# Computed effects of nanobody mutations against a Caballeronia response regulator

Target, a two component transcriptional regulator from Caballeronia, possibly one domain of it: MAIVLVVDDEPAISSSLSFLLHDVGHEVLTASNGAEALELAEQRNPAVVVSDWLMPVMGGAELRRAFARNSVLCSVPFIFMSGTAHSGETQGTAFLQKPFDVAELLEALAECLRNRAHADPYPR

Starting nanobody, numbered sequentially along the chain: QVQLVESGGGLVQAGGSLRLSCAASGAVDELQIYTWFRQAPGKEREFVAAVRWDRPSTTYLPSVKGRFTISRDNAKNTVYLQMSSLKPEDTAVYYCGGVSFRLSPSSPIYIYWGQGTQVTVSS

Modelled complex:
């Protein structure tokens, strides 16, 4: 079980992702834009962010950079959902390129959480 | 393309029941979550219920839990919303939604919407 922050400006999409992640035992926070996402993350310190890559106001790249500049949030991993192939950027970031199914999203999340636990030699 | 057509709305007295139907056609194998939303006059669209296509997992808006039941018939590509103990505050246009995680290349997640069906609950 982990705290997962879902970022998507469409309420029906964020509700659907929240449903899927709750169904597998995670606590889910939802944000409709990058500014809201950053505010929630500062308050709740999520274990992972699941975000659409292309968003109005603040896209995925800008959001990732905002987290990287924050001393508390710089280690939080991201899973981006994208319609196009991506490469070359970034520790702690995974891209799920379309087409993918629900199982691939859940597997990416599980991998992301396992890698975070392994990479942190001093859990509290 | 996916098309969703709602039916079963209407006028009902408080305490009554209605069953909404949502027939899906077209590329229905792309749909992974069926959902119902509603929009009352002057309010934002509100989540009501959702069900997974691959298992009987469901979730509900707290104010309708115990009164509304979402279900699906995958052989007919149809989703139902059984509404009981209806209250005037349930008055809204109800929209069926189909969520796809497998849309090719323009969007990572897409929601297909029906045109909506009016539910009016009189006191």
């Amino acid at each position: 079980m982990a705290i997962v922050l879902v970022v998507d400006d469409e309420p029906a999409i964020s509700s659907s992702l929240s449903f899927l992640l709750h169904d597998v035992g995670h606590e889910v926070l939802t944000a409709s834009n990058g500014a809201e996402a950053l505010e929630l993350a500062e308050q709740r310190n999520p274990a992972v962010v699941v975000s659409d890559w292309l968003m109005p106001v603040m896209g995925g790249a800008e959001l990732r950079r905002a987290f990287a500049r924050n001393s508390v949030l710089c280690s939080v991993p991201f899973i981006f959902m994208s319609g196009t192939a991506h490469s070359g950027e970034t520790q702690g970031t995974a891209f799920l390129q379309k087409p993918f199914d629900v199982a691939e999203l859940l597997e990416a999340l599980a991998e992301c959480l396992r890698n975070r636990a392994h990479a942190d030699p001093y859990p509290r | 393309q996916v098309q969703l057509v709602e039916s079963g709305g209407g006028l009902v007295q408080a305490g009554g029941s209605l069953r909404l139907s949502c027939a899906a056609s077209g590329a229905v194998d792309e749909l992974q979550i069926y959902t119902w939303f509603r929009q009352a006059p002057g309010k934002e669209r509100e989540f009501v219920a959702a069900v997974r296509w691959d298992r009987p997992s469901t979730t509900y808006l707290p104010s309708v839990k115990g009164r509304f039941t979402i279900s699906r018939d995958n052989a007919k590509n149809t989703v139902y919303l059984q509404m009981s103990s209806l209250k005037p505050e349930d008055t809204a246009v109800y929209y069926c939604g189909g969520v796809s995680f497998r849309l090719s290349p323009s969007s990572p997640i897409y929601i297909y919407w029906g045109q909506g069906t009016q539910v009016t609950v009189s006191s």

Both the structures and the verdicts on binding reported here were computed, each verdict coming from a score given to a modelled interface, and nothing was measured in the laboratory.

## 1. F101L

The first candidate carried the mutation F101L in CDR3, the third binding loop, and it scored below the starting design. The binder's Phe101 had sat among the target's Leu17, Leu20, Phe100 and Val102, a largely hydrophobic group. The replacement, Leu101, is also hydrophobic but smaller and not aromatic. Its position could not be modelled with confidence, so the contacts do not show why the computed binding went down. Phe101 was kept.

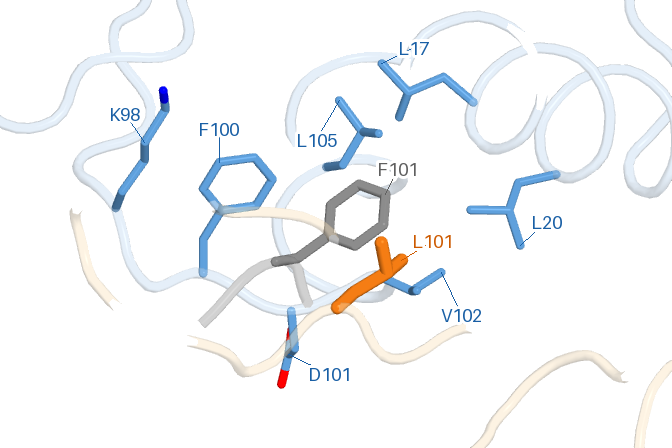
Close-up of F101L, with the target's Leu17, Leu20, Lys98, Phe100, Asp101, Val102 and Leu105 in blue, the old side chain in gray and the new one in orange. Each close-up shows one of several predicted models, with close polar atoms joined by dashes; the text goes by what most predictions agree on, which may be fewer bonds.

## 2. L103G

In the next candidate, L103G removed a side chain from CDR3, and the calculation favored the change over the starting design. The binder's Leu103 had made only a marginal contact with the target's Lys98, and Gly103 touched the same residue just as lightly. A greasy leucine beside a charged lysine is no obvious match, so little may have been lost by removing it, but the contacts do not account for the gain. The mutation was carried forward.

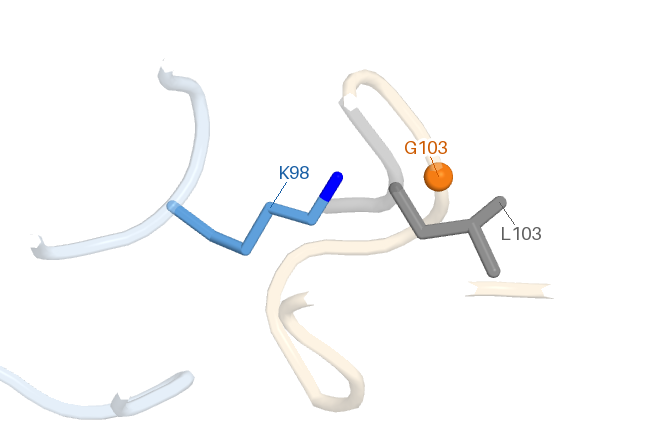
Close-up of L103G, with the target's Lys98 shown.

## 3. R52F/S104T/P105Q

This candidate combined R52F in CDR2 with S104T and P105Q in CDR3, and its predicted affinity increased relative to the best design so far. The binder's Arg52 had rested on the target's Phe19 and Leu20 and formed a salt bridge with Asp23. Phe52 gave up that charge pairing but lay against all three residues. An aromatic side chain suits a neighbor such as Phe19, which may have helped offset the lost salt bridge.

In CDR3, Thr104 and Gln105 kept the light contacts of their predecessors with Lys98, and Gln105 also kept the one with Gly83. Both now touched Pro99 as well. The backbone of the binder's Ser106 gained a hydrogen bond to Lys98, while Gln32 lost its contact with Val102 and Ile33 lost those with Ser16 and Leu20. Because the mutations were made together, the gain cannot be assigned to any one of them. All three were carried forward.

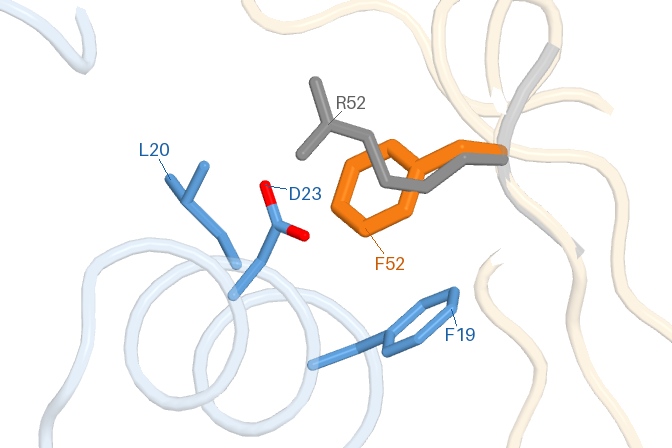
Close-up of R52F, with the old binder laid onto the new pose and the target's Phe19, Leu20 and Asp23 shown.

## 4. I109Y

The mutation I109Y, in CDR3, was disfavored by the calculation. In the best design so far, the binder's Ile109 sat against the target's Ile13, one aliphatic side chain on another. Tyr109, larger and partly polar, kept no lasting contact with the target. Other parts of the interface shifted too: Ile33 and Val99 reached Ser16 and Phe101 reached Leu17, but Phe101 let go of Leu20, Pro108 let go of Met81, and the backbone hydrogen bond from Ser106 to Lys98 disappeared. A plausible reading is that tyrosine was too bulky for the place isoleucine had filled. Ile109 stayed.

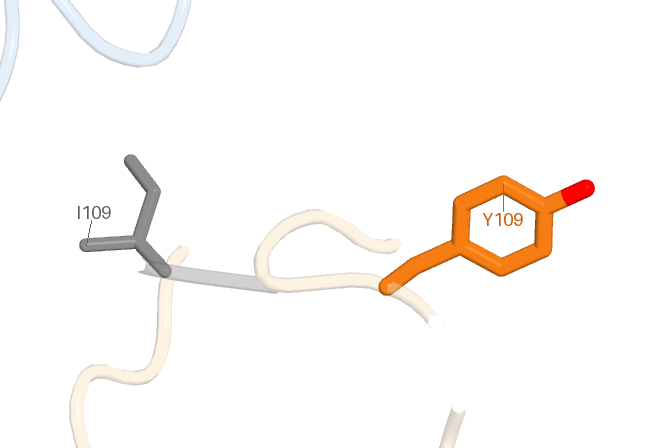
Close-up of I109Y, with the old binder laid onto the new pose and no target residue close enough to be drawn.

## 5. W53R/F101L

Here F101L returned, this time joined by W53R in CDR2, and the pair scored above the best design so far. Neither Trp53 nor Arg53 held a steady contact with the target. At position 101, the binder's Phe101 had touched Leu20 and Val102, whereas Leu101 kept only Val102.

Fewer contacts alongside a better score means that the interface does not explain this result. F101L had scored worse when tried alone, but in an earlier background, so the benefit may have come from W53R, from the altered surroundings or from the combination. Both mutations were carried forward.

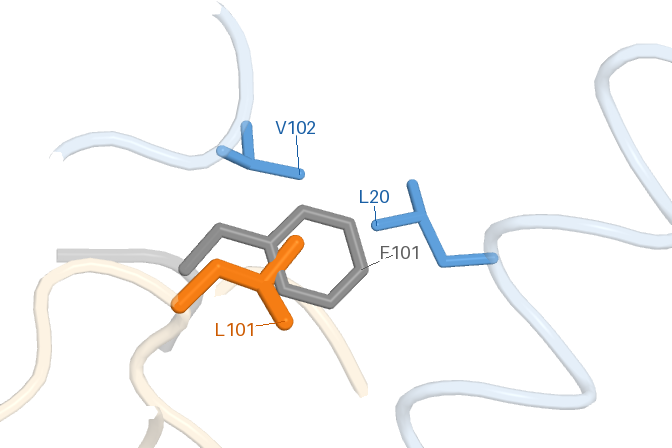
Close-up of F101L, with the target's Leu20 and Val102 shown.

## 6. G103W

G103W placed the largest natural side chain where the best design so far had none, and computed binding went down sharply. The binder's Gly103 had only grazed the target's Pro99 and Phe100. Trp103 made fuller contact with Lys98 and Phe100, and Ile33 and Ile111 gained contacts with Ser16 and Ile13.

Set against these gains, Ser106 lost its backbone hydrogen bond to Lys98, and Pro108 came away from Ile13 and Met81. The bulk of tryptophan probably disturbed the neighboring loop, at a cost greater than its own contacts could repay. Gly103 was retained.

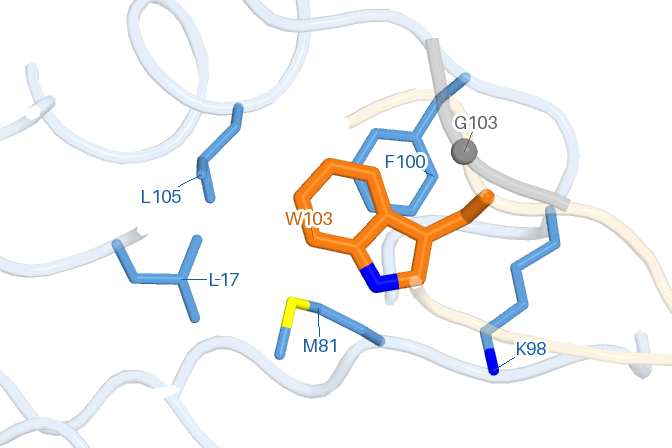
Close-up of G103W, with the target's Leu17, Met81, Lys98, Phe100 and Leu105 shown.

## 7. F52S/R55S

Two CDR2 residues were changed to serine in this candidate, F52S and R55S, and the calculation disfavored it by a wide margin. The binder's Phe52 had rested on the target's Phe19 and Asp23, and Arg55 had formed a salt bridge with Asp23. Neither new serine could be placed with confidence. Serine is small and uncharged, so it can supply neither the aromatic surface of phenylalanine nor the positive charge of arginine, and losing both likely weakened the predicted interface. How much each mutation contributed remains unknown. The best design was unchanged.

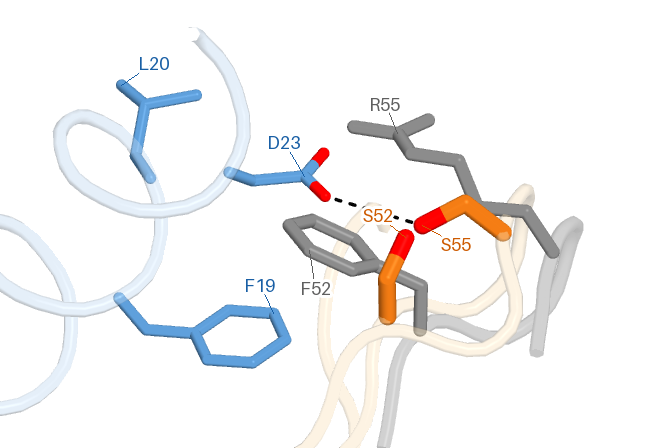
Close-up of F52S and R55S, with the target's Phe19, Leu20 and Asp23 shown.

## 8. S107T

With S107T, a single methyl group was added in CDR3, and the predicted affinity decreased. The binder's Ser107 had lightly touched the target's Ile13 and Lys98, while Thr107 held no steady contact. The neighboring Ser106 also lost its backbone hydrogen bond to Lys98. Even this small increase in size may have been enough to unsettle the loop. Ser107 was kept.

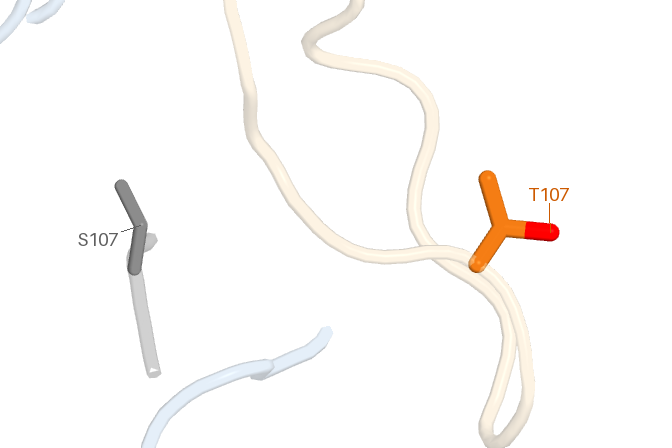
Close-up of S107T, with the old binder laid onto the new pose and no target residue close enough to be drawn.

## 9. S106E/I109Y

This candidate paired S106E with I109Y, both in CDR3, and scored far below the best design so far. The backbone of the binder's Ser106 had been hydrogen-bonded to the target's Lys98, and Ile109 had sat against Ile13. Neither Glu106 nor Tyr109 kept a steady contact. Glutamate's negative charge might have been expected to suit a lysine, yet no lasting interaction with Lys98 was modelled.

Pro108 also lost Ile13 and Met81, while Ile33 gained Ser16 and Leu101 gained Leu17. I109Y had already scored worse alone in an earlier background, so it may have contributed here, but the effect of S106E was not isolated. Neither mutation was kept.

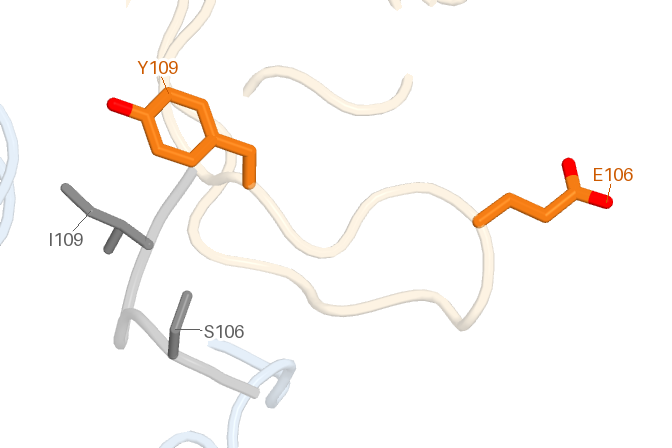
Close-up of S106E and I109Y, with the old binder laid onto the new pose and no target residue close enough to be drawn.

## 10. I111V

I111V, a trim of one methylene group in CDR3, was predicted to improve binding. The binder's Ile111 had rested against the target's Ala12, and Val111 touched that residue only faintly. Valine preserves the hydrophobic character in a smaller form, which may suit a small neighbor such as alanine. The weaker contact does not itself explain the gain. The mutation was carried forward.

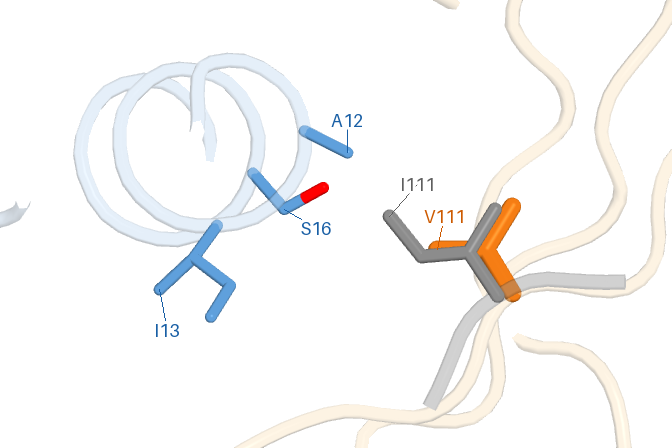
Close-up of I111V, with the target's Ala12, Ile13 and Ser16 shown.

## 11. F52L/Q105S

F52L in CDR2 was combined with Q105S in CDR3, and the candidate fell far below the best design so far. The binder's Phe52 had covered the target's Phe19 and Asp23, and Leu52 held on to Phe19 alone. Gln105 had rested on Pro99, whereas the shorter Ser105 made only light contacts with Gly83, Lys98 and Pro99.

Ile33 gained Ser16 and Leu20, evidently without compensating. Both replacements were smaller than the originals, and the lost surface may have mattered, although the two effects cannot be separated. Phe52 and Gln105 stayed.

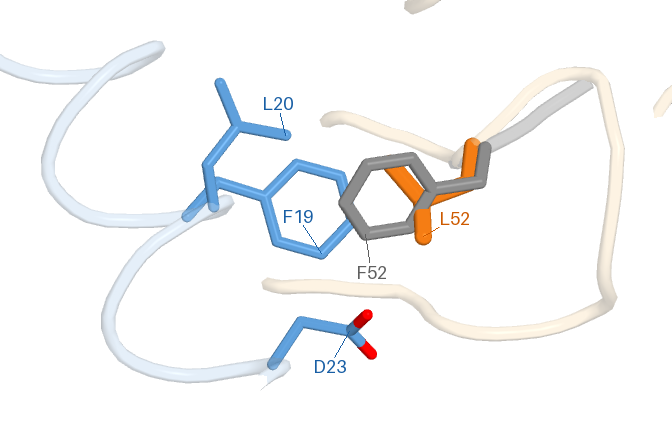
Close-up of F52L, with the target's Phe19, Leu20 and Asp23 shown.

## 12. S107G

S107G removed the side chain at position 107, and computed binding dropped by a large amount. The binder's Ser107 had brushed the target's Ile13 and Lys98, and Gly107 touched only Lys98. The backbone hydrogen bond from Ser106 to Lys98 was lost, as was the contact between Pro108 and Ile13. New contacts from Ile33 to Ser16, Phe52 to Leu20 and Val111 to Ala12 did not rescue the score. Glycine is more flexible than serine, so the loop may have held its shape less well. Ser107 was retained.

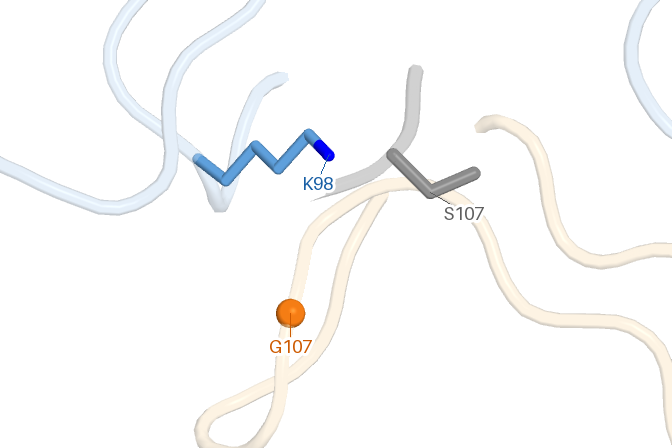
Close-up of S107G, with the old binder laid onto the new pose and the target's Lys98 shown.

## 13. P108L

P108L, again in CDR3, was strongly disfavored by the calculation. The binder's Pro108 had touched the target's Ile13, Met81, Lys98 and Phe100. Leu108 kept Met81 and Phe100 and added Leu17, but lost Ile13 and Lys98, while Ile109 also gained Leu17. Hydrophobicity alone was evidently not enough here. Proline's rigidity may have helped hold the loop in place, and leucine lacks it. Pro108 stayed.

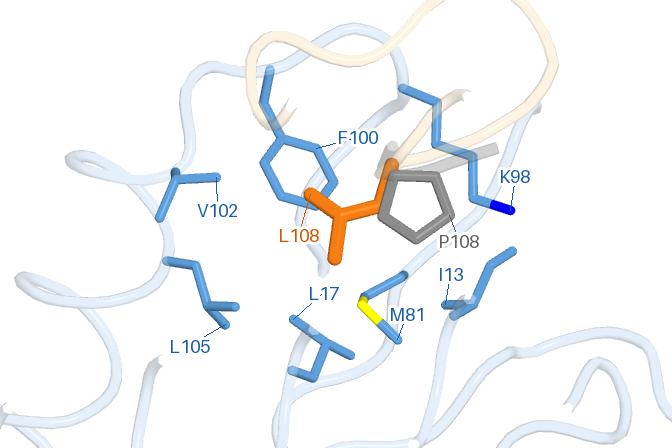
Close-up of P108L, with the target's Ile13, Leu17, Met81, Lys98, Phe100, Val102 and Leu105 shown.

## 14. I109T

I109T exchanged an aliphatic side chain for a smaller, partly polar one, and the candidate scored far below the best design so far. Like the binder's Ile109 before it, Thr109 rested on the target's Ile13, but threonine offers less hydrophobic surface to that neighbor, a likely part of the penalty. Nearby, Ser106 lost its backbone hydrogen bond to Lys98 and Pro108 lost Ile13 and Met81. Gains by Ile33 at Ser16, Leu101 at Leu17 and Val111 at Ala12 did not make up the difference. Ile109 was kept.

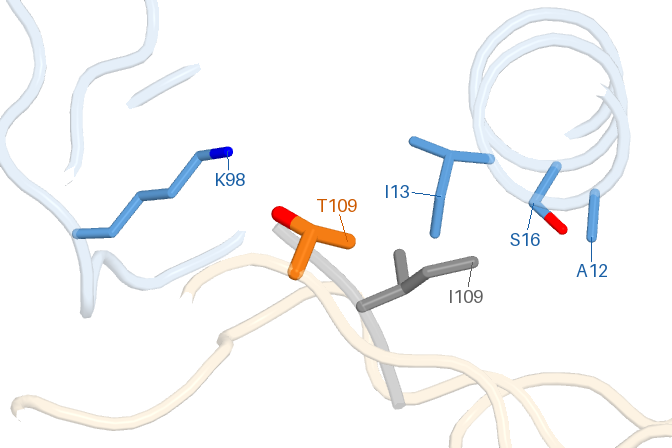
Close-up of I109T, with the target's Ala12, Ile13, Ser16 and Lys98 shown.

## 15. T58Y/P108G/I109L

The mutations T58Y in CDR2 and P108G and I109L in CDR3 were tested together, and the candidate was predicted to impair binding. Tyr58 touched the target's Phe19 as lightly as Thr58 had. Gly108 kept only a faint contact with Lys98, losing Pro108's contacts with Ile13, Met81 and Phe100. Leu109 stayed on Ile13 and added Leu17 and Met81.

Elsewhere, Phe47 lost Ser15 and Ser106 lost its backbone hydrogen bond to Lys98, while Ile33, Phe52 and Val111 gained Ser16, Leu20 and Ala12. The loss of proline's surface may have outweighed what leucine added, but the combination leaves this unproven. None of the three was adopted.

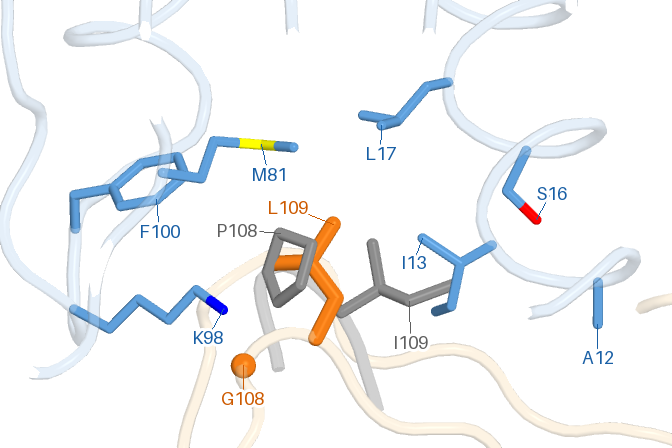
Close-up of P108G and I109L, with the target's Ala12, Ile13, Ser16, Leu17, Met81, Lys98 and Phe100 shown.

## Overall best design

The best design overall was the candidate that introduced I111V. It also carried L103G, R52F/S104T/P105Q and W53R/F101L, and it scored far above the starting design, with a confidently modelled interface.

Final nanobody: QVQLVESGGGLVQAGGSLRLSCAASGAVDELQIYTWFRQAPGKEREFVAAVFRDRPSTTYLPSVKGRFTISRDNAKNTVYLQMSSLKPEDTAVYYCGGVSLRGTQSSPIYVYWGQGTQVTVSS

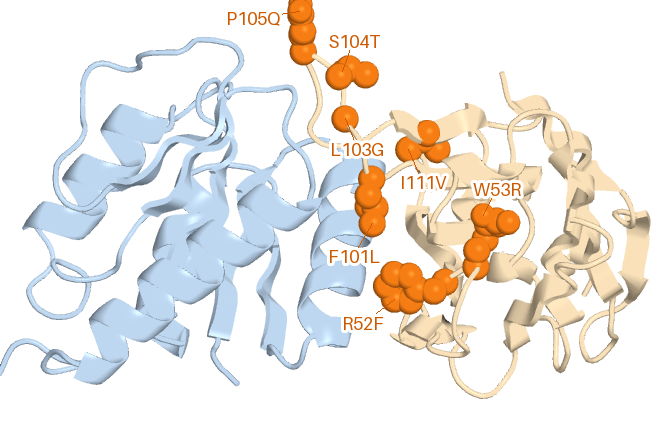
The whole final complex, with the target in pale blue, the binder in pale orange and the side chains that differ from the start as orange spheres.

## What this target wants from a binder

The predictions favored a CDR2 surface built around the target's Phe19 and Asp23. Phe52 covered both, and Arg55 supplied a positive charge for Asp23. Replacing Phe52 with serine or leucine accompanied large losses, though always alongside another mutation. Ala50, Ser57 and Thr59 also touched Phe19, and Ser57 formed a hydrogen bond with Asp23, but these positions were never varied.

In CDR3, the predictions favored an aliphatic residue at position 109 against Ile13. Tyrosine and threonine each scored worse there alone, and leucine was tested only in combination. Proline was favored at 108, where it met Ile13, Met81, Lys98 and Phe100, and serine at 107, where both a larger and a smaller residue scored worse. The backbone hydrogen bond from Ser106 to Lys98 was absent from several of the disfavored candidates, so mutations that disturb this stretch look risky.

Small residues were favored at 103 and 111: glycine over leucine or tryptophan, and valine over isoleucine. Leucine at 101 was accepted only together with W53R, so its own value remains uncertain. More contact was not always better, as Trp103 showed, and a design for this target is best judged by whether the whole CDR3 loop keeps its place.